# Side-chain changes in a minibinder against a Burkholderiaceae DUF4440 protein

The starting design is an 85-residue helical minibinder that rests its third helix, the following loop and the start of its fourth helix against a DUF4440 domain-containing protein from Burkholderiaceae.

Target sequence: MQLNLPHVVAEVSAAFSAYERALADHDNFMINALFWQRPETVRYGVGDIQHGCDQIRAFRKTCPPVPQSRRLQRTVITTFGTDFATVSTEFISMETDQIGRQMQTWAKVGPDSQPEAGLHGGWRIVAAHVSQIDKP

Starting design: MSEEKRLTDEDLDEILREVMELMGDKDPEFREKFEKIEEEYKNGEIDFEEFYIKSGRLAYDAGDENMEFVRAVAKIILKIKRRKR

In silico complex, binder last:
Amino acid sequence: MQLNLPHVVAEVSAAFSAYERALADHDNFMINALFWQRPETVRYGVGDIQHGCDQIRAFRKTCPPVPQSRRLQRTVITTFGTDFATVSTEFISMETDQIGRQMQTWAKVGPDSQPEAGLHGGWRIVAAHVSQIDKP
Amino acid sequence: MSEEKRLTDEDLDEILREVMELMGDKDPEFREKFEKIEEEYKNGEIDFEEFYIKSGRLAYDAGDENMEFVRAVAKIILKIKRRKR
Repeated sequence: MQLNLPHVVAEVSAAFSAYERALADHDNFMINALFWQRPETVRYGVGDIQHGCDQIRAFRKTCPPVPQSRRLQRTVITTFGTDFATVSTEFISMETDQIGRQMQTWAKVGPDSQPEAGLHGGWRIVAAHVSQIDKP
Repeated sequence: MSEEKRLTDEDLDEILREVMELMGDKDPEFREKFEKIEEEYKNGEIDFEEFYIKSGRLAYDAGDENMEFVRAVAKIILKIKRRKR
């Protein structure tokens, strides 16, 4: 299994950037489109839990926008072969002294070799975990 | 690479038929708006990914909050690619 192939890292980086732009713009269509539309998809939020794409879409309908001051730091993308990746990042904002942490599992589950593709070569979030801690 | 991903006029007609079955009468202007997006693709004004995003957003704005359009289009594309082997 080859790690961090440059073209695979570039694909995942583009998909992750599109997700982050969608968050910043409060673009629920793109947020939902970048999550795997399957019952196996899991999101653990700071204060909530979603099992399956239906619960994630329901969450997004009532979810407030992220703060405009939100900035990422220390983003790490790791790719495993051509179809699997993790993205970890920290986020900060002026609204709190806490550091947010976001870990995502991405898989290439779209239609070029998989049925749900058409967007970002089929890269989708299949699992997500978000947490916060006090600044060290 | 681009040529492998291009949809033909016949493919686009098939997509239109399936999409209109799904969207029905949700938005009386949907067919016209979707056909404009298909024309942009046919004319080379947008690539396939742009076509997929614009059409999916159109459906979402027209009431497809459960993302059924995105799933349906993906299935059609897969069928089309299998037929071209």

On binder helix 3, Glu49, Tyr52 and Ile53 meet the target loop spanning Gly118 to His120. Binder Arg57 forms a salt bridge with target Asp27 and joins binder Tyr60 and Met67 around target Phe29. Binder Glu65 pairs with target Lys61, while binder Arg71 lies near the like charge of target Arg57. All structures here are predicted, and every binding outcome is computed from them, not measured. Each mutant is made from and compared with the incumbent, the best design so far.

(1) With p.Phe48Trp and p.Ala74Glu, predicted binding is essentially unchanged. The larger ring on binder helix 3 reaches target Glu116, and the glutamate on helix 4 meets target Pro111 and pairs with target Arg124. These added contacts bring no clear benefit, and neither change is kept.

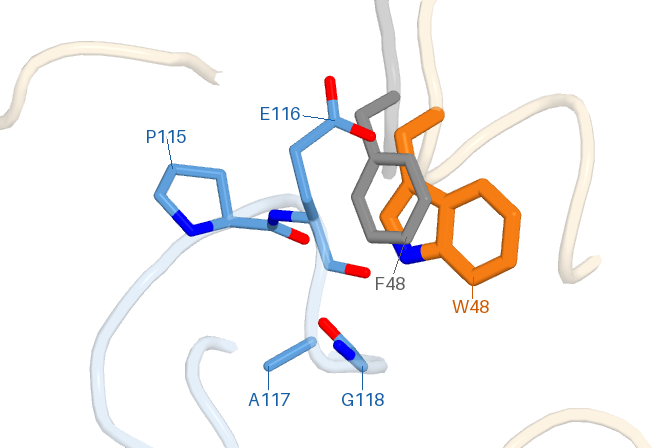
Binder p.Phe48Trp beside target Pro115 to Gly118, with the old side chain gray, the new one orange and target residues blue. Each close-up shows one of several predicted models, with close polar atoms joined by dashes; the text follows the consensus of the predictions, so the two can differ.

(2) The mutant carrying p.Ser55Ala and p.Glu65Asp comes out about level in the prediction and is set aside. Binder position 55 has no lasting target contact in either form. In the binder loop, aspartate preserves the salt bridge to target Lys61, suggesting that either acid serves.

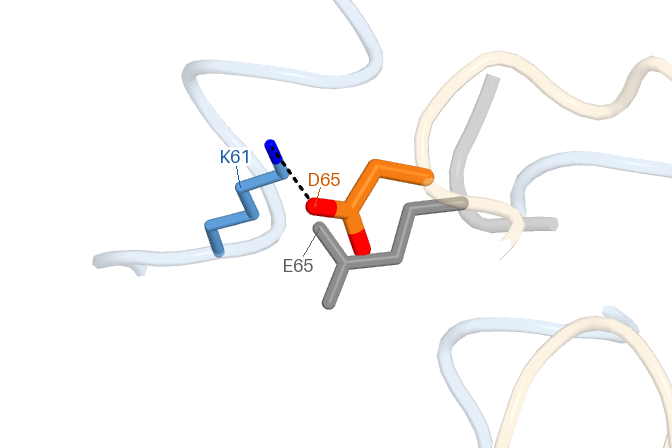
Binder p.Glu65Asp beside target Lys61.

(3) Combining p.Tyr52Arg with p.Asn66His reduces predicted binding, so the incumbent stands. Binder residue 52 trades packing against target Gly118 for a hydrogen bond to the backbone of target Ala117, and binder Tyr60 loses target Asn28. Binder residue 66 only grazes target Arg57 either way. Lost packing may be responsible, but neither change is isolated.

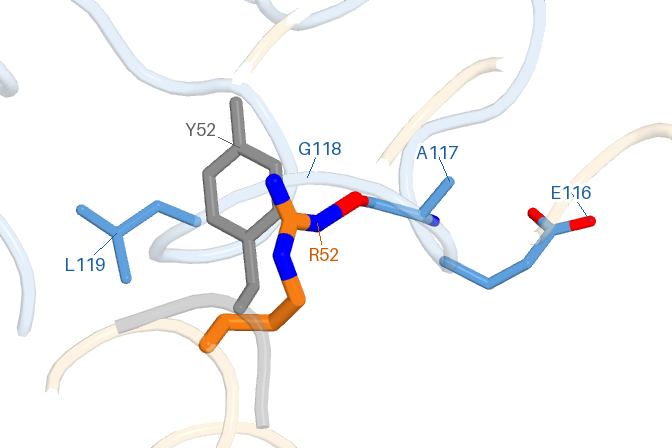
Binder p.Tyr52Arg beside target Glu116 to Leu119.

(4) The change p.Gly56Phe gives a large predicted loss and is dropped. The glycine, on binder helix 3, just brushes target Phe29, whereas the mutant cannot be placed reliably on the target. A rigid aromatic ring may be too bulky here.

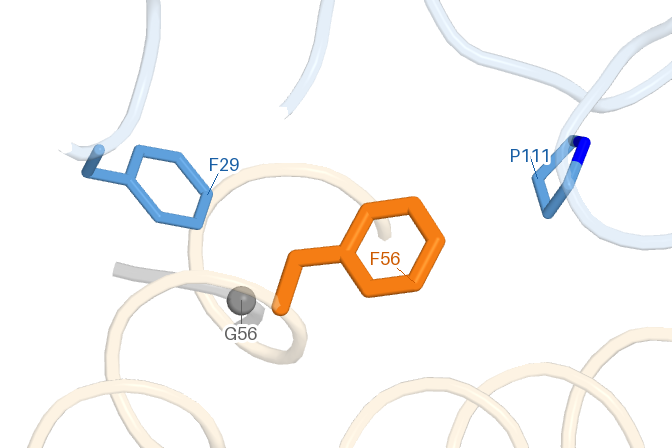
Binder p.Gly56Phe with target Phe29 and Pro111.

(5) The calculation is largely indifferent to p.Met23Ala with p.Gly63Ala, and neither is retained. These sites, on binder helices 1 and 3, make no persistent target contact before or after. Elsewhere, binder Tyr60 gains a hydrogen bond to target Asn32 while binder Glu65 loses its salt bridge, among other exchanges that appear to cancel.

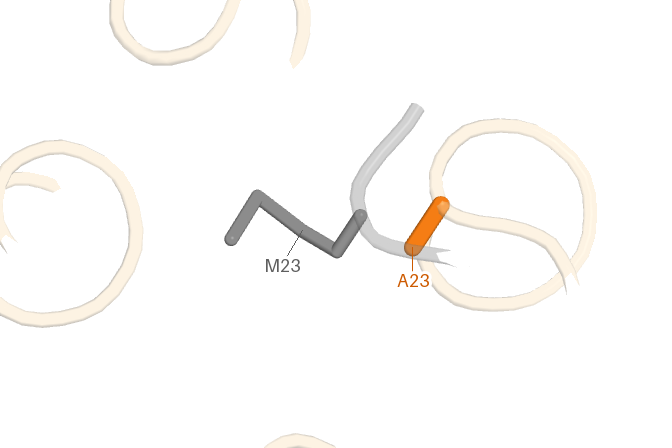
Binder p.Met23Ala, with no target residue near enough to draw.

(6) After p.Lys81Asn, predicted binding stays about the same, and the incumbent remains. The lysine on binder helix 4 only skims target Asp112, so little seems to be forfeited when asparagine makes no regular contact.

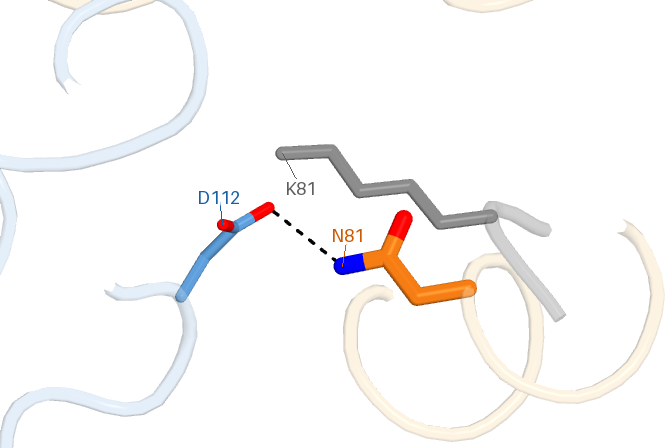
Binder p.Lys81Asn beside target Asp112.

(7) The change p.Gly56Gln is expected to enhance affinity, and this mutant becomes the incumbent. Where glycine hardly reached target Phe29, glutamine lies against both that ring and target Glu116. The binder shifts, gaining hydrogen bonds from its Tyr52 to the target Pro115 backbone and from its Tyr60 to target Asn32, while its Glu49 hydrogen bond and Glu65 salt bridge lapse. A flexible, neutral side chain plausibly fills space that phenylalanine cannot fit.

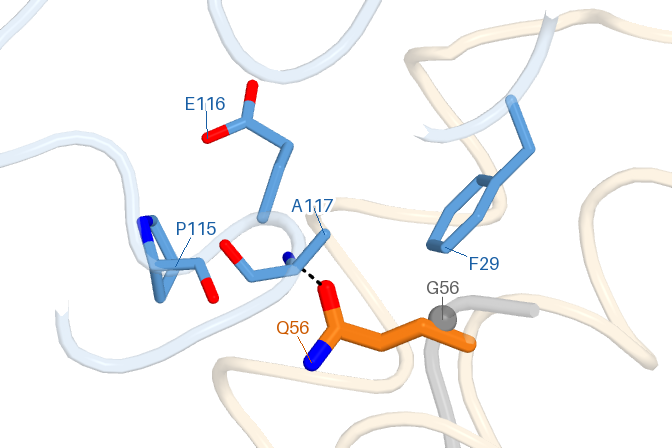
Binder p.Gly56Gln with target Phe29, Pro115, Glu116 and Ala117.

(8) Together, p.Glu68Asp and p.Arg71Leu yield a predicted gain, and both are carried forward. On binder helix 4, residue 68 still has no stable partner, and residue 71 exchanges packing against target Pro115 and Glu116 for a glancing contact with target Pro111. The binder moves again, bringing its Arg82 against target Gln114 and its Arg85 into a salt bridge with target Glu116, as helix 3 sheds some contacts. The benefit may come from this repositioning, with neither change credited alone.

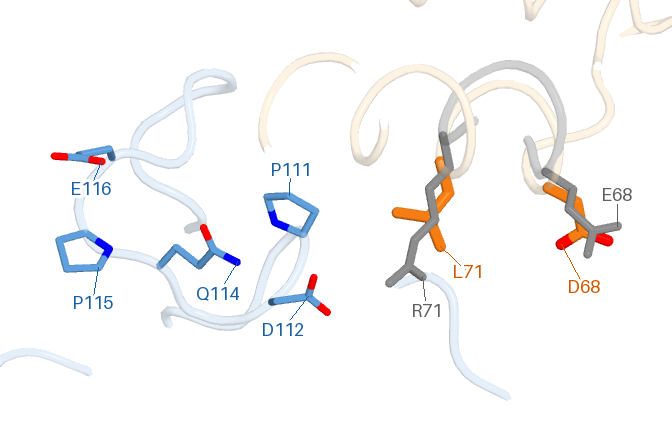
Binder p.Arg71Leu and p.Glu68Asp with target Pro111, Gln114, Pro115 and Glu116.

(9) The pair p.Tyr60Gln and p.Arg85Gln is strongly disfavored by the calculation and is discarded. In the incumbent, binder Tyr60 covers target Asn28 and Phe29 and hydrogen-bonds to target Asn32, while the binder's terminal Arg85 pairs with target Glu116. No dependable arrangement emerges for the mutant, which could reflect removal of the ring, the charge or both.

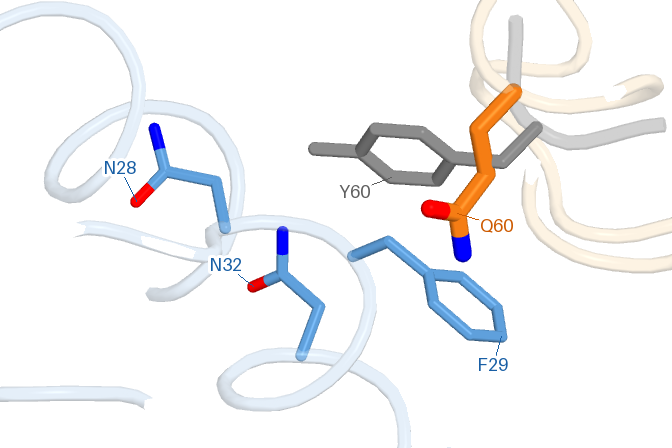
Binder p.Tyr60Gln, overlaid on the incumbent's pose, with target Asn28, Phe29 and Asn32.

(10) With p.Gln56Phe and p.Glu65Asp, predicted binding is sharply reduced, leaving the incumbent in place. Binder Gln56 and Glu65 rest against target Phe29 and Lys61, respectively, but the mutant's placement is uncertain. Phenylalanine is the likelier cause, given mutant 4 and the tolerance of aspartate in mutant 2.

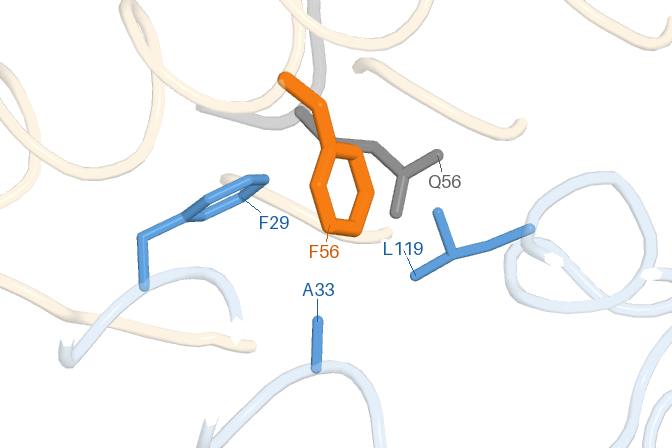
Binder p.Gln56Phe with target Phe29, Ala33 and Leu119.

(11) The mutant bearing p.Asp64Thr and p.Asn66Gln comes out far behind in the prediction and is not kept. Binder Asp64 scarcely reaches target Lys61 and binder Asn66 has no consistent partner, so the contacts do not explain why a reliable pose disappears. Aspartate and asparagine often stabilize turns, making a disturbed binder loop one possibility.

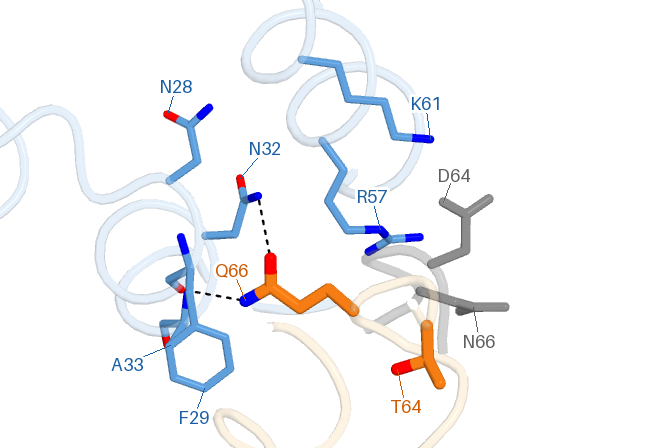
Binder p.Asn66Gln and p.Asp64Thr with target Asn28, Phe29, Asn32, Arg57 and Lys61.

(12) On its own, p.Gln56Phe is expected to reduce affinity greatly, so glutamine stays. Its fit against target Phe29 gives way to an ill-defined complex. This change is thus sufficient for a loss like that of mutant 10, again suggesting that the site accommodates a ring poorly.

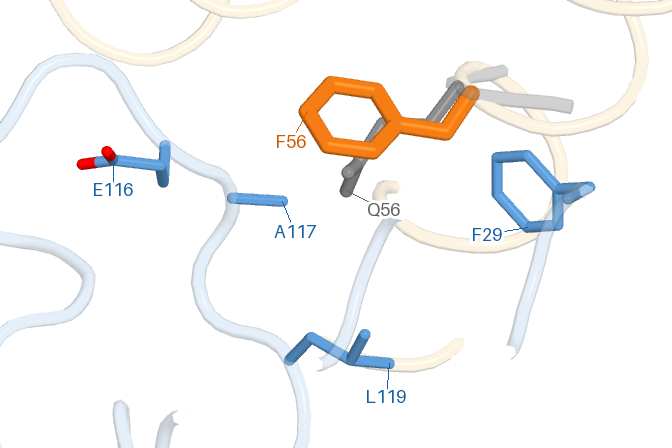
Binder p.Gln56Phe with target Phe29, Glu116, Ala117 and Leu119.

(13) Introducing p.Arg57Leu and p.Leu78Tyr causes a large predicted loss, and the incumbent holds. Binder Arg57 pairs with target Asp27 and leans on target Phe29, while binder Leu78 touches target Pro111. The mutant has no trustworthy pose. Leucine cannot form the salt bridge, a plausible cause, although this mutant does not separate the changes.

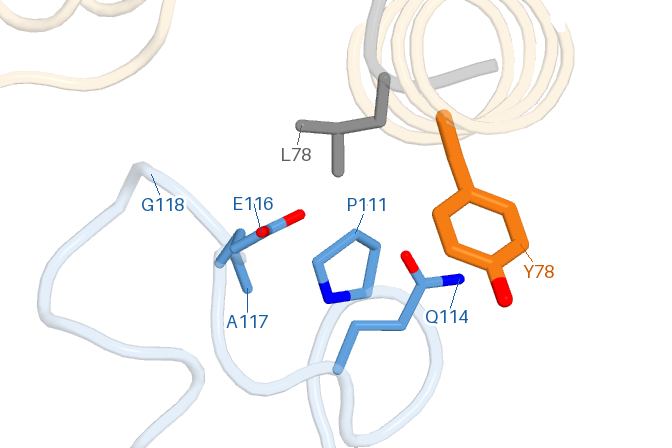
Binder p.Leu78Tyr, overlaid on the incumbent's pose, with target Pro111, Gln114 and Glu116.

(14) The changes p.Ile53Met and p.Met67Ser are heavily disfavored by the calculation and go no further. Binder Ile53 sits against target Leu119, and binder Met67 spans target Asn32, Ala33 and Gln37. Serine is probably too small to cover that surface, but without a credible mutant pose, either change could be responsible.

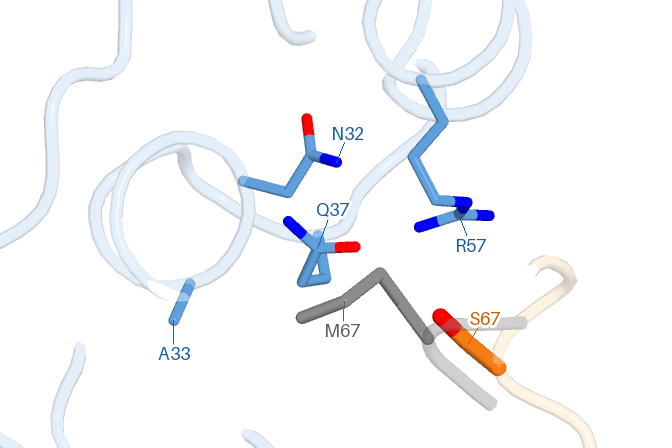
Binder p.Met67Ser with target Asn32, Ala33, Gln37 and Arg57.

(15) With p.Tyr52Glu and p.Leu78Tyr, predicted binding is improved, giving a new incumbent. Binder Glu52 keeps the contact with target Leu119 but not Gly118, while binder Tyr78 extends from target Pro111 to Pro115 as well. Aromatic rings pair well with proline, which may contribute. Binder Asp68 also gains a salt bridge to target Arg57 and binder Gln56 reaches target Leu119, although binder Tyr60 loses its hydrogen bond. Neither change is isolated, but tolerance of Tyr78 here points toward p.Arg57Leu as the problem in mutant 13.

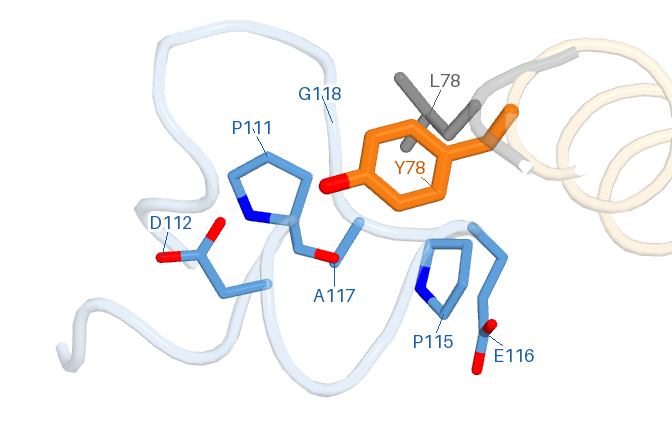
Binder p.Leu78Tyr with target Pro111, Asp112, Pro115 and Glu116.

(16) Adding p.Gln56Lys and p.Ala74Leu produces a steep predicted loss, and both are rejected. Binder Gln56 lies against target Phe29 and Leu119, and binder Ala74 against target Glu116, whereas the mutant finds no convincing position. A charge beside hydrophobic residues, extra bulk on helix 4, or both may disrupt the fit.

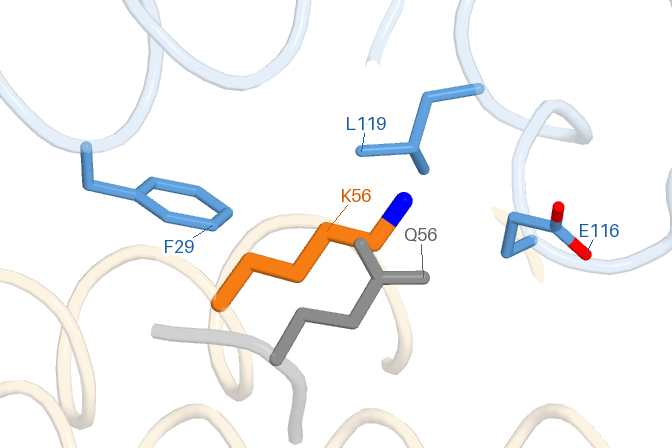
Binder p.Gln56Lys, overlaid on the incumbent's pose, with target Phe29, Glu116 and Leu119.

(17) The combination of p.Glu52Phe and p.Arg57Glu falls far behind in the prediction and is not adopted. Its pose is unresolved. Phenylalanine replaces a contact with target Leu119, at a binder site that previously accepted tyrosine. The charge reversal is more suspect, since it substitutes an acid for the salt-bridge partner of target Asp27.

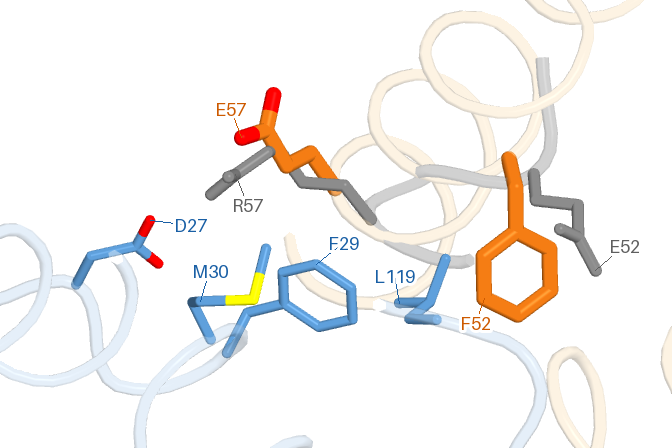
Binder p.Glu52Phe and p.Arg57Glu, overlaid on the incumbent's pose, with target Asp27, Phe29, Met30 and Leu119.

The best design overall is mutant 15, which carries p.Tyr52Glu, p.Gly56Gln, p.Glu68Asp, p.Arg71Leu and p.Leu78Tyr. It comes out far ahead of the starting design in the prediction, with a confidently modelled interface.

Final design: MSEEKRLTDEDLDEILREVMELMGDKDPEFREKFEKIEEEYKNGEIDFEEFEIKSQRLAYDAGDENMDFVLAVAKIIYKIKRRKR

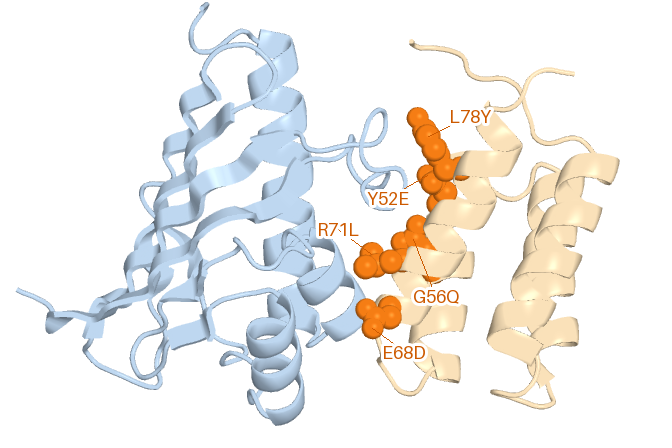
The whole final complex, with the target pale blue, the binder pale orange and side chains that differ from the start as orange spheres.

The predictions favor a binder that surrounds target Phe29, here with its Gln56, Arg57, Tyr60 and Val70, and covers target Leu119 with its Glu52, Ile53 and Gln56. The clearest evidence is at binder position 56, where neutral, flexible glutamine outperforms both glycine and phenylalanine. Paired changes suggest, less firmly, a positive charge at binder 57 facing target Asp27, an aromatic ring at binder 60, and hydrophobic side chains such as the binder's Ile53 and Met67.

On binder helix 4, the favored design places an acid at 68 opposite target Arg57, leucine at 71 and alanine at 74 against target Glu116, and tyrosine at 78 against target Pro111 and Pro115. The calculations argue against phenylalanine at binder 56. With less certainty about the individual cause, they also discourage lysine there, removing or reversing the charge of binder Arg57, shrinking binder Tyr60 or Met67, and altering the binder loop at Asp64 and Asn66.